Researcher: The target is the DUF5625 domain-containing protein from a Saprospiraceae bacterium, with the sequence MRRWVWIWIVLTGIGGCHKDDGPKALFTVESTSSFTIPAGLNTVETHYFVVNNIPSSLEAQLKSHNLTLDDLEKINPLQCRLLALDGTPTYQFIQDISIMIYTKKNPVKREIAFMEPVPLNTGSSLQLFPTLIDVKDYLSSSVYSVEIRLRLRGFPSRTIDTRVDLAFEAR
The starting binder is a 72-residue minibinder: MSDDQDGYSAEFYSLMQAAYRELLAAVDRGDPERADRLFREFAELAEEFSPDEKAAFRRYMRHDRARIAELR

Predicted structure:
Amino acid sequence: MRRWVWIWIVLTGIGGCHKDDGPKALFTVESTSSFTIPAGLNTVETHYFVVNNIPSSLEAQLKSHNLTLDDLEKINPLQCRLLALDGTPTYQFIQDISIMIYTKKNPVKREIAFMEPVPLNTGSSLQLFPTLIDVKDYLSSSVYSVEIRLRLRGFPSRTIDTRVDLAFEAR
Amino acid sequence: MSDDQDGYSAEFYSLMQAAYRELLAAVDRGDPERADRLFREFAELAEEFSPDEKAAFRRYMRHDRARIAELR
Repeated sequence: MRRWVWIWIVLTGIGGCHKDDGPKALFTVESTSSFTIPAGLNTVETHYFVVNNIPSSLEAQLKSHNLTLDDLEKINPLQCRLLALDGTPTYQFIQDISIMIYTKKNPVKREIAFMEPVPLNTGSSLQLFPTLIDVKDYLSSSVYSVEIRLRLRGFPSRTIDTRVDLAFEAR
Repeated sequence: MSDDQDGYSAEFYSLMQAAYRELLAAVDRGDPERADRLFREFAELAEEFSPDEKAAFRRYMRHDRARIAELR
């Protein structure tokens, strides 16, 4: 009961109607890609799905804002959403999900978003939690890859074509 | 009936978004002491949430603690 009022009051105070010292958001770098979760995957192992050759729109966004790469201090994950393309299947069978970014130039995989655990009442859309990493060096390449890591708690009843929406905030 | 939102509660997503923004600002300033205070404050707020929400919060803070440790 007090959760609503207390949280609302403290979040207002912590969130600060006051100044923010960090770099201001300049624009977002966004992408949409997809991968397929096959039916019948087991619950014992972690399953890996790679989406390669995702175009980075960073150069185009810099040009459209009359900025150069040196005008940016950082680029951070802002949003990661999974959506079942036909809208019917749910992601209730997923226990944990983690998404890593890498490029050929920067092959060290780093986590951009995750959800652990996935809630049991999950539908056909998942909004993951972004991490605090700086991905400027990754998005400076013309293309990048993501690796989606799933640990399952149930069996997907059918093949699920999944859209992945990514947004990064350039600051 | 409360079936208009799947996943975690809207209040929990608000907590996670606030944590993201405040911790990101602490990282930007190179201020691990502020980050430590924020961890404690957000941990107190998280106590009112469900067990699954608290587990997700602890997982999130573990990642953020690693990032903050790089500032030291």
Where does it sit on the target?

Modeller: Everything here, structures and effects alike, is computed by a structural model and plausible, but not checked by experiment. In the model, the binder meets two nonpolar areas of the target. One is a helix with Ile7, Val10 and Ile14; the other is built from Phe114, Met115, Pro117, Phe129, Pro130 and Leu132. Charged target residues surround them: Arg3, Asp21, Lys74, Glu111, Glu116, Glu169 and Arg171. The binder's helix 1 supplies Phe12, Tyr13, Tyr20 and Leu24, helix 2 supplies Phe42 and Leu45, and helix 3 supplies Arg59 and Tyr60.

Researcher: The first mutant is leucine 45 to arginine, in helix 2. The leucine rests against the target's Ile7 and Val10. Does the substitution help or hurt binding?

Modeller: Neither, by prediction, so the starting design remains the running best. Arg45 finds no steady partner on the target, and the binder's His63 loses its hydrogen bond to Glu111. A charged side chain gains little beside Ile7 and Val10, but the contacts don't explain why losing the leucine costs so little.

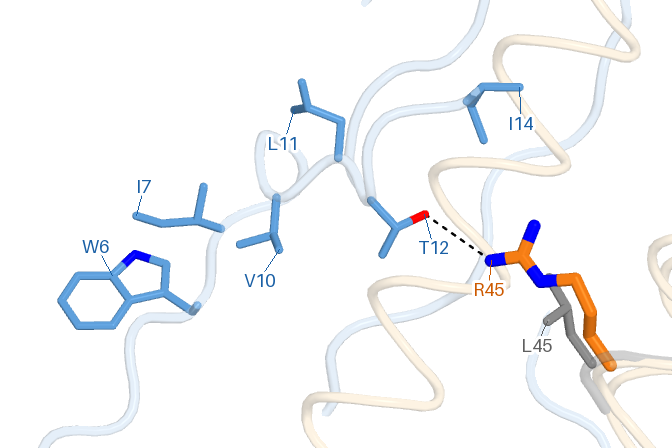
Leucine 45 to arginine, old side chain in gray and new one in orange, with target residues including Ile7, Val10 and Ile14 in blue. Only one of the repeated predictions is pictured each time, with dashes for its possible hydrogen bonds; the discussion ignores those that don't recur across predictions.

Researcher: Next, leucine 23 to alanine in helix 1, where the leucine touches the target's Leu132. Is that neutral as far as binding goes?

Modeller: No, it is predicted to be detrimental, and leucine stays. Ala23 still reaches Leu132, but probably offers it too little nonpolar surface. The binder's Arg59 also loses its salt bridge with Glu111.

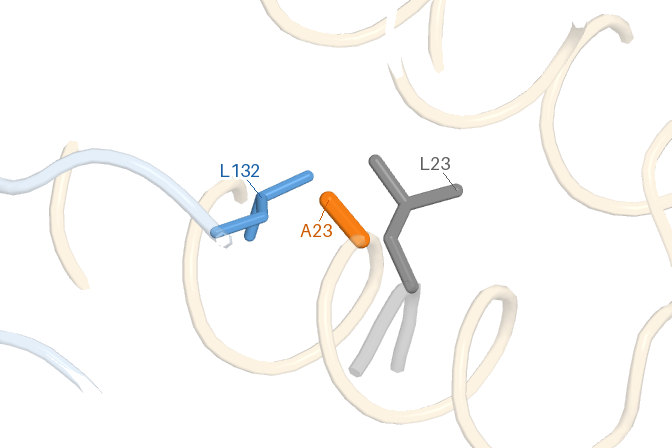
Leucine 23 to alanine, with the target's Leu132.

Researcher: Consider alanine 55 to isoleucine, in helix 3. The alanine only grazes the target's Glu116 and Pro117. Is binding better or worse than the running best?

Modeller: Better, according to the model, and Ile55 is carried forward. It lies firmly against Pro117, and the likely gain is nonpolar surface against the proline. That comes despite the loss of the salt bridge between the binder's Arg29 and the target's Asp21.

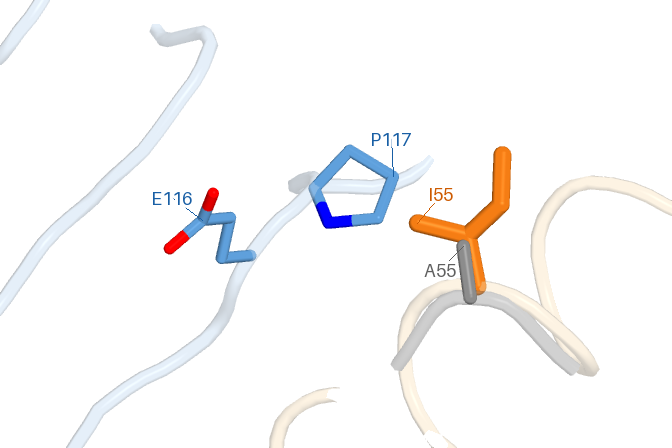
Alanine 55 to isoleucine, with the target's Glu116 and Pro117.

Researcher: The next mutant makes two substitutions in helix 3: isoleucine 55 to valine, and alanine 56 to methionine. Ile55 covers Pro117, while Ala56 has only slight contact with Glu116 and Pro117. True or false: together they strengthen binding?

Modeller: True; binding is predicted to improve, and both are kept. Val55 holds on to Pro117. Met56 reaches Phe114, Met115, Glu116 and Phe129, and the binder's Tyr60 gains a hydrogen bond to the backbone of Pro130. The long, nonpolar methionine plausibly suits this patch, though the pair was not separated, so neither substitution can claim the gain.

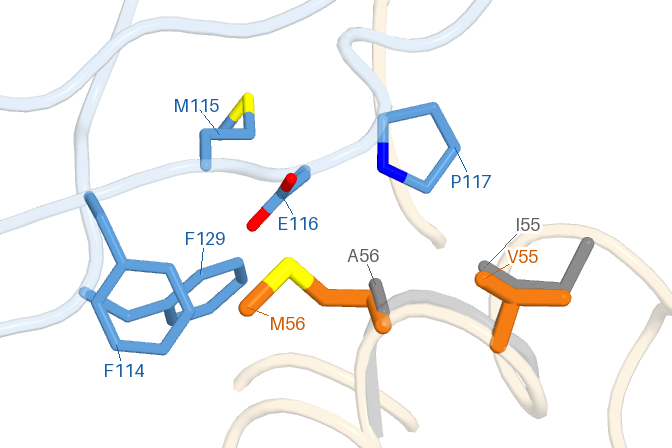
Isoleucine 55 to valine and alanine 56 to methionine, with the target's Phe114, Met115, Glu116, Pro117 and Phe129.

Researcher: Back to position 23, with leucine to tyrosine. In the running best, Leu23 has only light contact with Leu132. Does the tyrosine variant bind more tightly?

Modeller: No; binding is predicted to be much weaker, and leucine is retained. Tyr23 does press on Leu132, and Arg59 gains contacts with Glu111 and Phe114. But the binder's Tyr20 loses Pro130 and its Leu24 loses Arg171. The bulkier ring may disturb these neighbours; with alanine also predicted worse, a leucine-sized side chain seems to fit best.

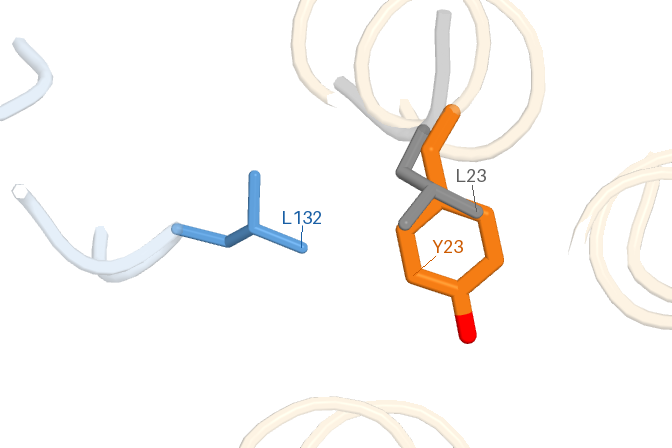
Leucine 23 to tyrosine, with the target's Leu132.

Researcher: What about tyrosine 20 to asparagine, in helix 1? The tyrosine lies on Pro130 and Leu132 and hydrogen-bonds to the backbone of Pro77. Does the change help or hurt?

Modeller: Neither; predicted binding is about equal, and the running best keeps Tyr20. Asn20 gives up the old contacts but hydrogen-bonds to the backbone of Pro130. That new polar contact may offset the lost aromatic surface.

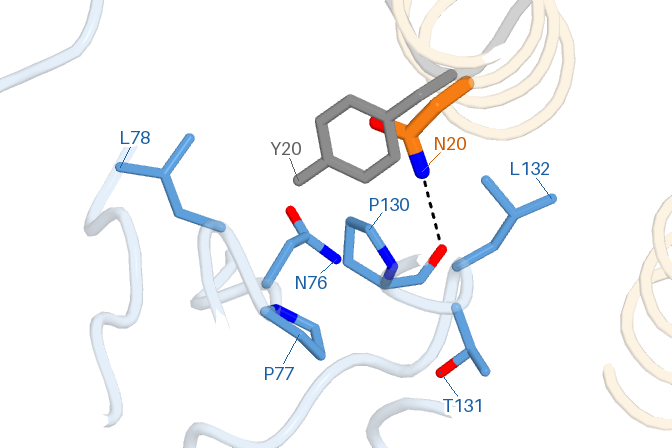
Tyrosine 20 to asparagine, with target residues including Pro77, Pro130 and Leu132.

Researcher: Position 45 again, now leucine to methionine. The leucine touches Trp6, Ile7 and Val10 of the target's helix. Is this a neutral change?

Modeller: No, the model expects it to be detrimental, so Leu45 stays. Met45 keeps only Ile7. Lost contact is a tempting reason, but arginine at this position lost even more and came out level, so the contacts don't settle it.

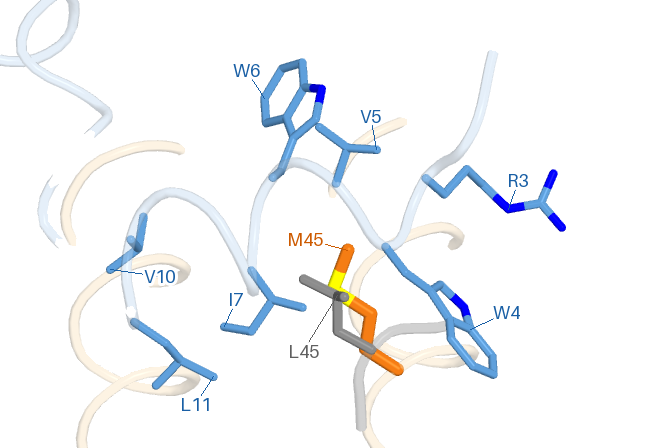
Leucine 45 to methionine, with target residues including Trp6, Ile7 and Val10.

Researcher: Phenylalanine 42 to arginine, also in helix 2. The phenylalanine has light contact with the target's Leu11 and Ile14. Better or worse than the running best?

Modeller: Neither; binding is computed to be about equal, and Phe42 remains. Arg42 has no lasting contact. Elsewhere, the binder's Leu45 loses Ile7 and its Glu48 loses Arg3, while Gly7 gains a backbone-to-backbone hydrogen bond with Asn121. Since Phe42 contributed little contact, there was probably little to lose.

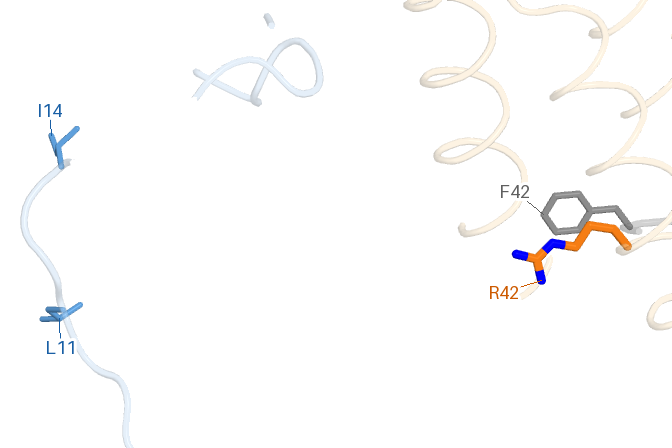
Phenylalanine 42 to arginine, with the target's Leu11 and Ile14.

Researcher: This mutant pairs methionine 1 to tyrosine, in the loop at the start of the chain, with tyrosine 60 to methionine in helix 3. Met1 has no steady contact. Tyr60 touches Phe114 and Phe129 and hydrogen-bonds to the backbone of Pro130. True or false: the pair strengthens binding?

Modeller: False; binding is predicted to be far weaker, and neither substitution is kept. The model cannot place either new side chain reliably, so their contacts are unknown. Methionine cannot replace the hydrogen bond of tyrosine's hydroxyl, which may matter, but the two changes were not tested apart.

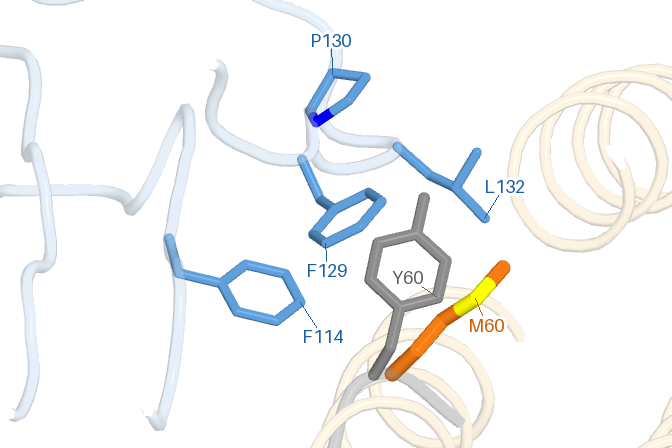
Tyrosine 60 to methionine, with the target's Phe114, Phe129, Pro130 and Leu132.

Researcher: Aspartate 64 to alanine, in helix 3. The aspartate sits against the target's Leu132. Does this variant bind more tightly?

Modeller: Yes, it is predicted to bind more tightly, and Ala64 joins the running best. It makes only slight contact with Leu132, so the benefit is not new contact there. More likely, it removes a charge from beside a nonpolar residue. Elsewhere, the binder's Arg34 gains a salt bridge with Asp21, and Arg59 gains one with Glu111 as well as contact with Phe114.

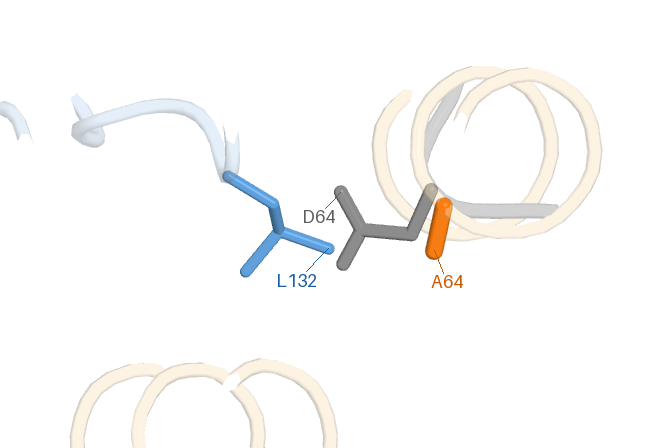
Aspartate 64 to alanine, with the target's Leu132.

Researcher: Aspartate 6 to glycine, in the loop before helix 1. The aspartate lightly touches Thr122 and Gly123. Help or hurt?

Modeller: Neither, as modelled, and Asp6 stays. Gly6 grazes Asn121 and Thr122. Arg34 gains contact with His18, while Glu48 loses its salt bridge with Arg3. A side chain with so little contact is probably easy to give up.

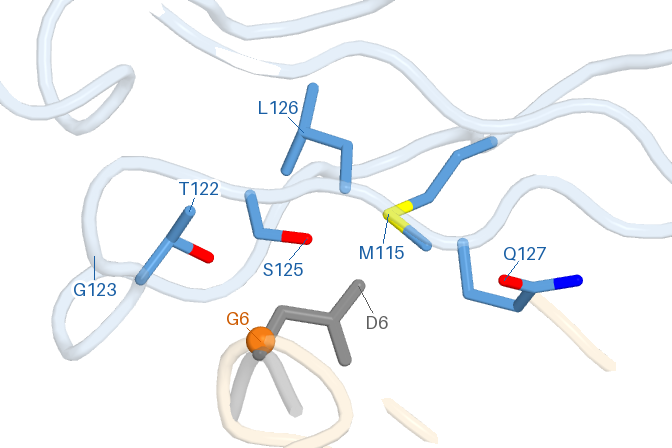
Aspartate 6 to glycine, with target residues including Thr122 and Gly123.

Researcher: Another pair in helix 3: methionine 56 to alanine, and tyrosine 60 to glutamine. Met56 covers Phe114, Met115, Glu116 and Phe129. Tyr60 covers Phe114, Phe129 and Pro130, with its hydrogen bond to the Pro130 backbone. Is this neutral?

Modeller: No, it is predicted to be strongly detrimental, and both original residues stay. Neither replacement has a reliable modelled position. The pair swaps two large side chains for a small one and a polar one beside a largely nonpolar patch, a likely cause, but the damage can't be divided between them.

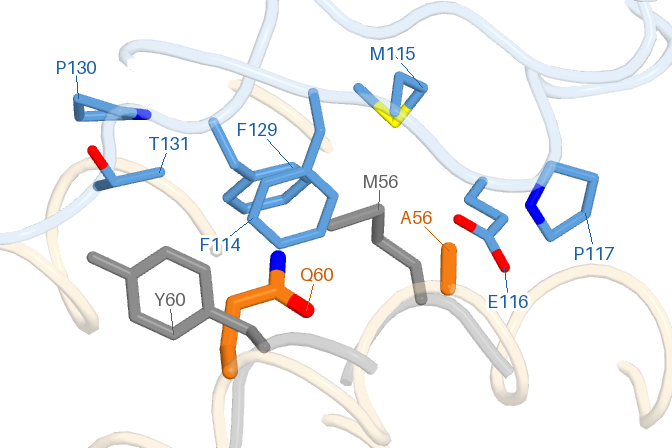
Methionine 56 to alanine and tyrosine 60 to glutamine, with target residues including Phe114, Met115, Phe129 and Pro130.

Researcher: Serine 14 to arginine, in helix 1, where the serine touches the target's Trp8. Is binding better or worse?

Modeller: Neither; it is expected to be about equal, and Ser14 remains. Arg14 settles on no target residue, and the binder's Glu11 loses Trp4. The small serine probably contributed little.

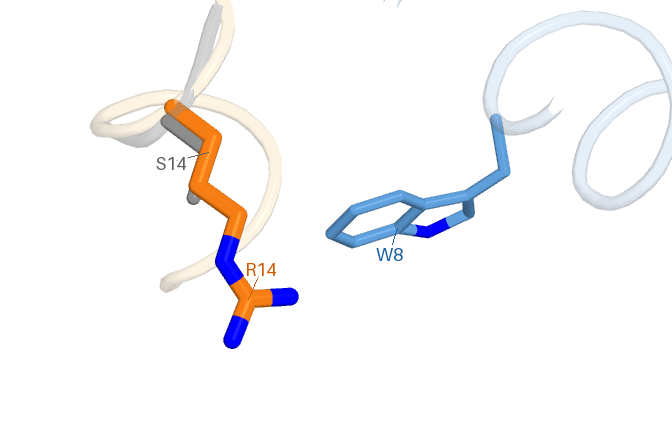
Serine 14 to arginine, with the target's Trp8.

Researcher: Valine 27 to leucine, in helix 1. The valine touches Leu132. True or false: this strengthens binding?

Modeller: False; predicted binding is essentially unchanged, and Val27 stays. Leu27 keeps the contact with Leu132, one nonpolar side chain standing in for another. The binder's Glu22 gains Ile14, while Leu24 loses Arg171.

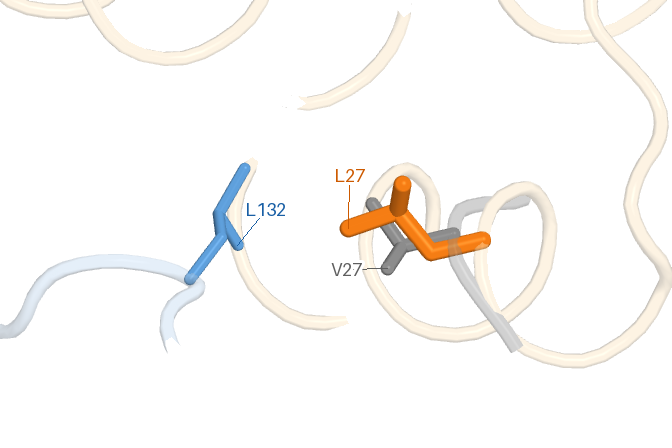
Valine 27 to leucine, with the target's Leu132.

Researcher: Two substitutions in helix 1: glutamate 11 to histidine, and arginine 29 to histidine. Glu11 touches Trp4; Arg29 contacts Asp21 and forms a salt bridge with it. Does the double mutant bind more tightly?

Modeller: No, binding is predicted to be essentially unchanged, and neither histidine is adopted. His11 has no steady contact, and His29 still touches Asp21 but without the salt bridge. Arg34 also pairs with Asp21 in the running best, which may soften that loss.

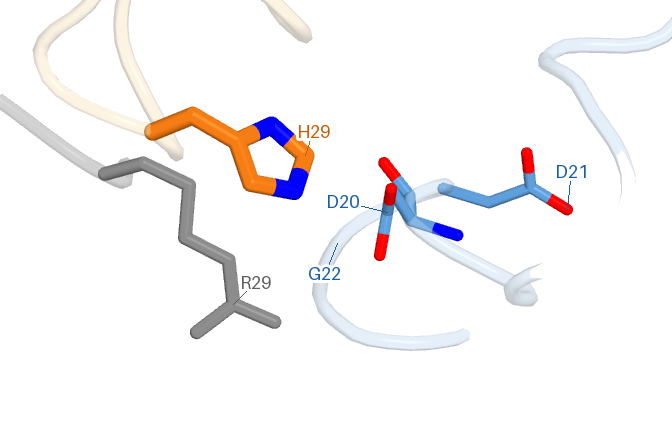
Arginine 29 to histidine, with the target's Asp20, Asp21 and Gly22.

Researcher: Which design is the overall best?

Modeller: The one carrying alanine 55 to valine, alanine 56 to methionine and aspartate 64 to alanine, predicted to bind far better than the start: MSDDQDGYSAEFYSLMQAAYRELLAAVDRGDPERADRLFREFAELAEEFSPDEKVMFRRYMRHARARIAELR

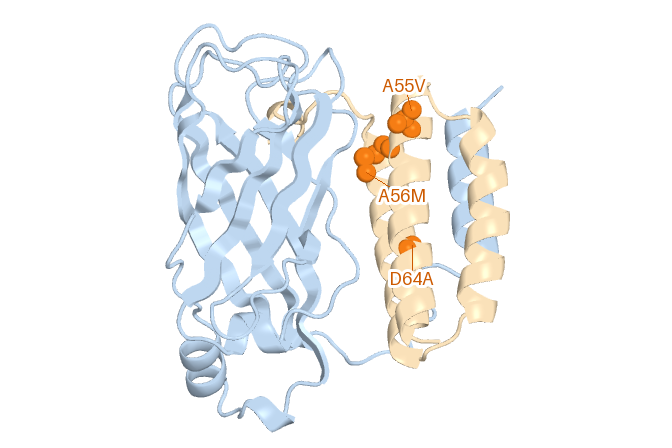
The whole final complex, target in pale blue and binder in pale orange, with the side chains that differ from the start as orange spheres.

Researcher: So what does this target want from a binder?

Modeller: The predictions favor a nonpolar helix 3 face against Phe114, Met115, Pro117, Phe129 and Pro130. Position 55 wants a branched nonpolar side chain: isoleucine beat alanine on its own, and valine works alongside Met56. Methionine at 56 and tyrosine at 60 look valuable, though both were tested only in pairs. Near Leu132, keep leucine at 23, since alanine is too small and tyrosine worse still, and avoid aspartate at 64, where alanine is favored.

Positions 6, 14, 20, 27 and 42 tolerated the single changes tried, and 11 and 29 tolerated histidine together. Position 45 is unresolved: arginine was neutral and methionine worse, so leucine is the safe choice. Around the rim, the model pairs arginines 21, 34 and 59 with the target's acidic residues, and Glu48 with Arg3. Those matches make chemical sense, but none of these four residues was itself varied.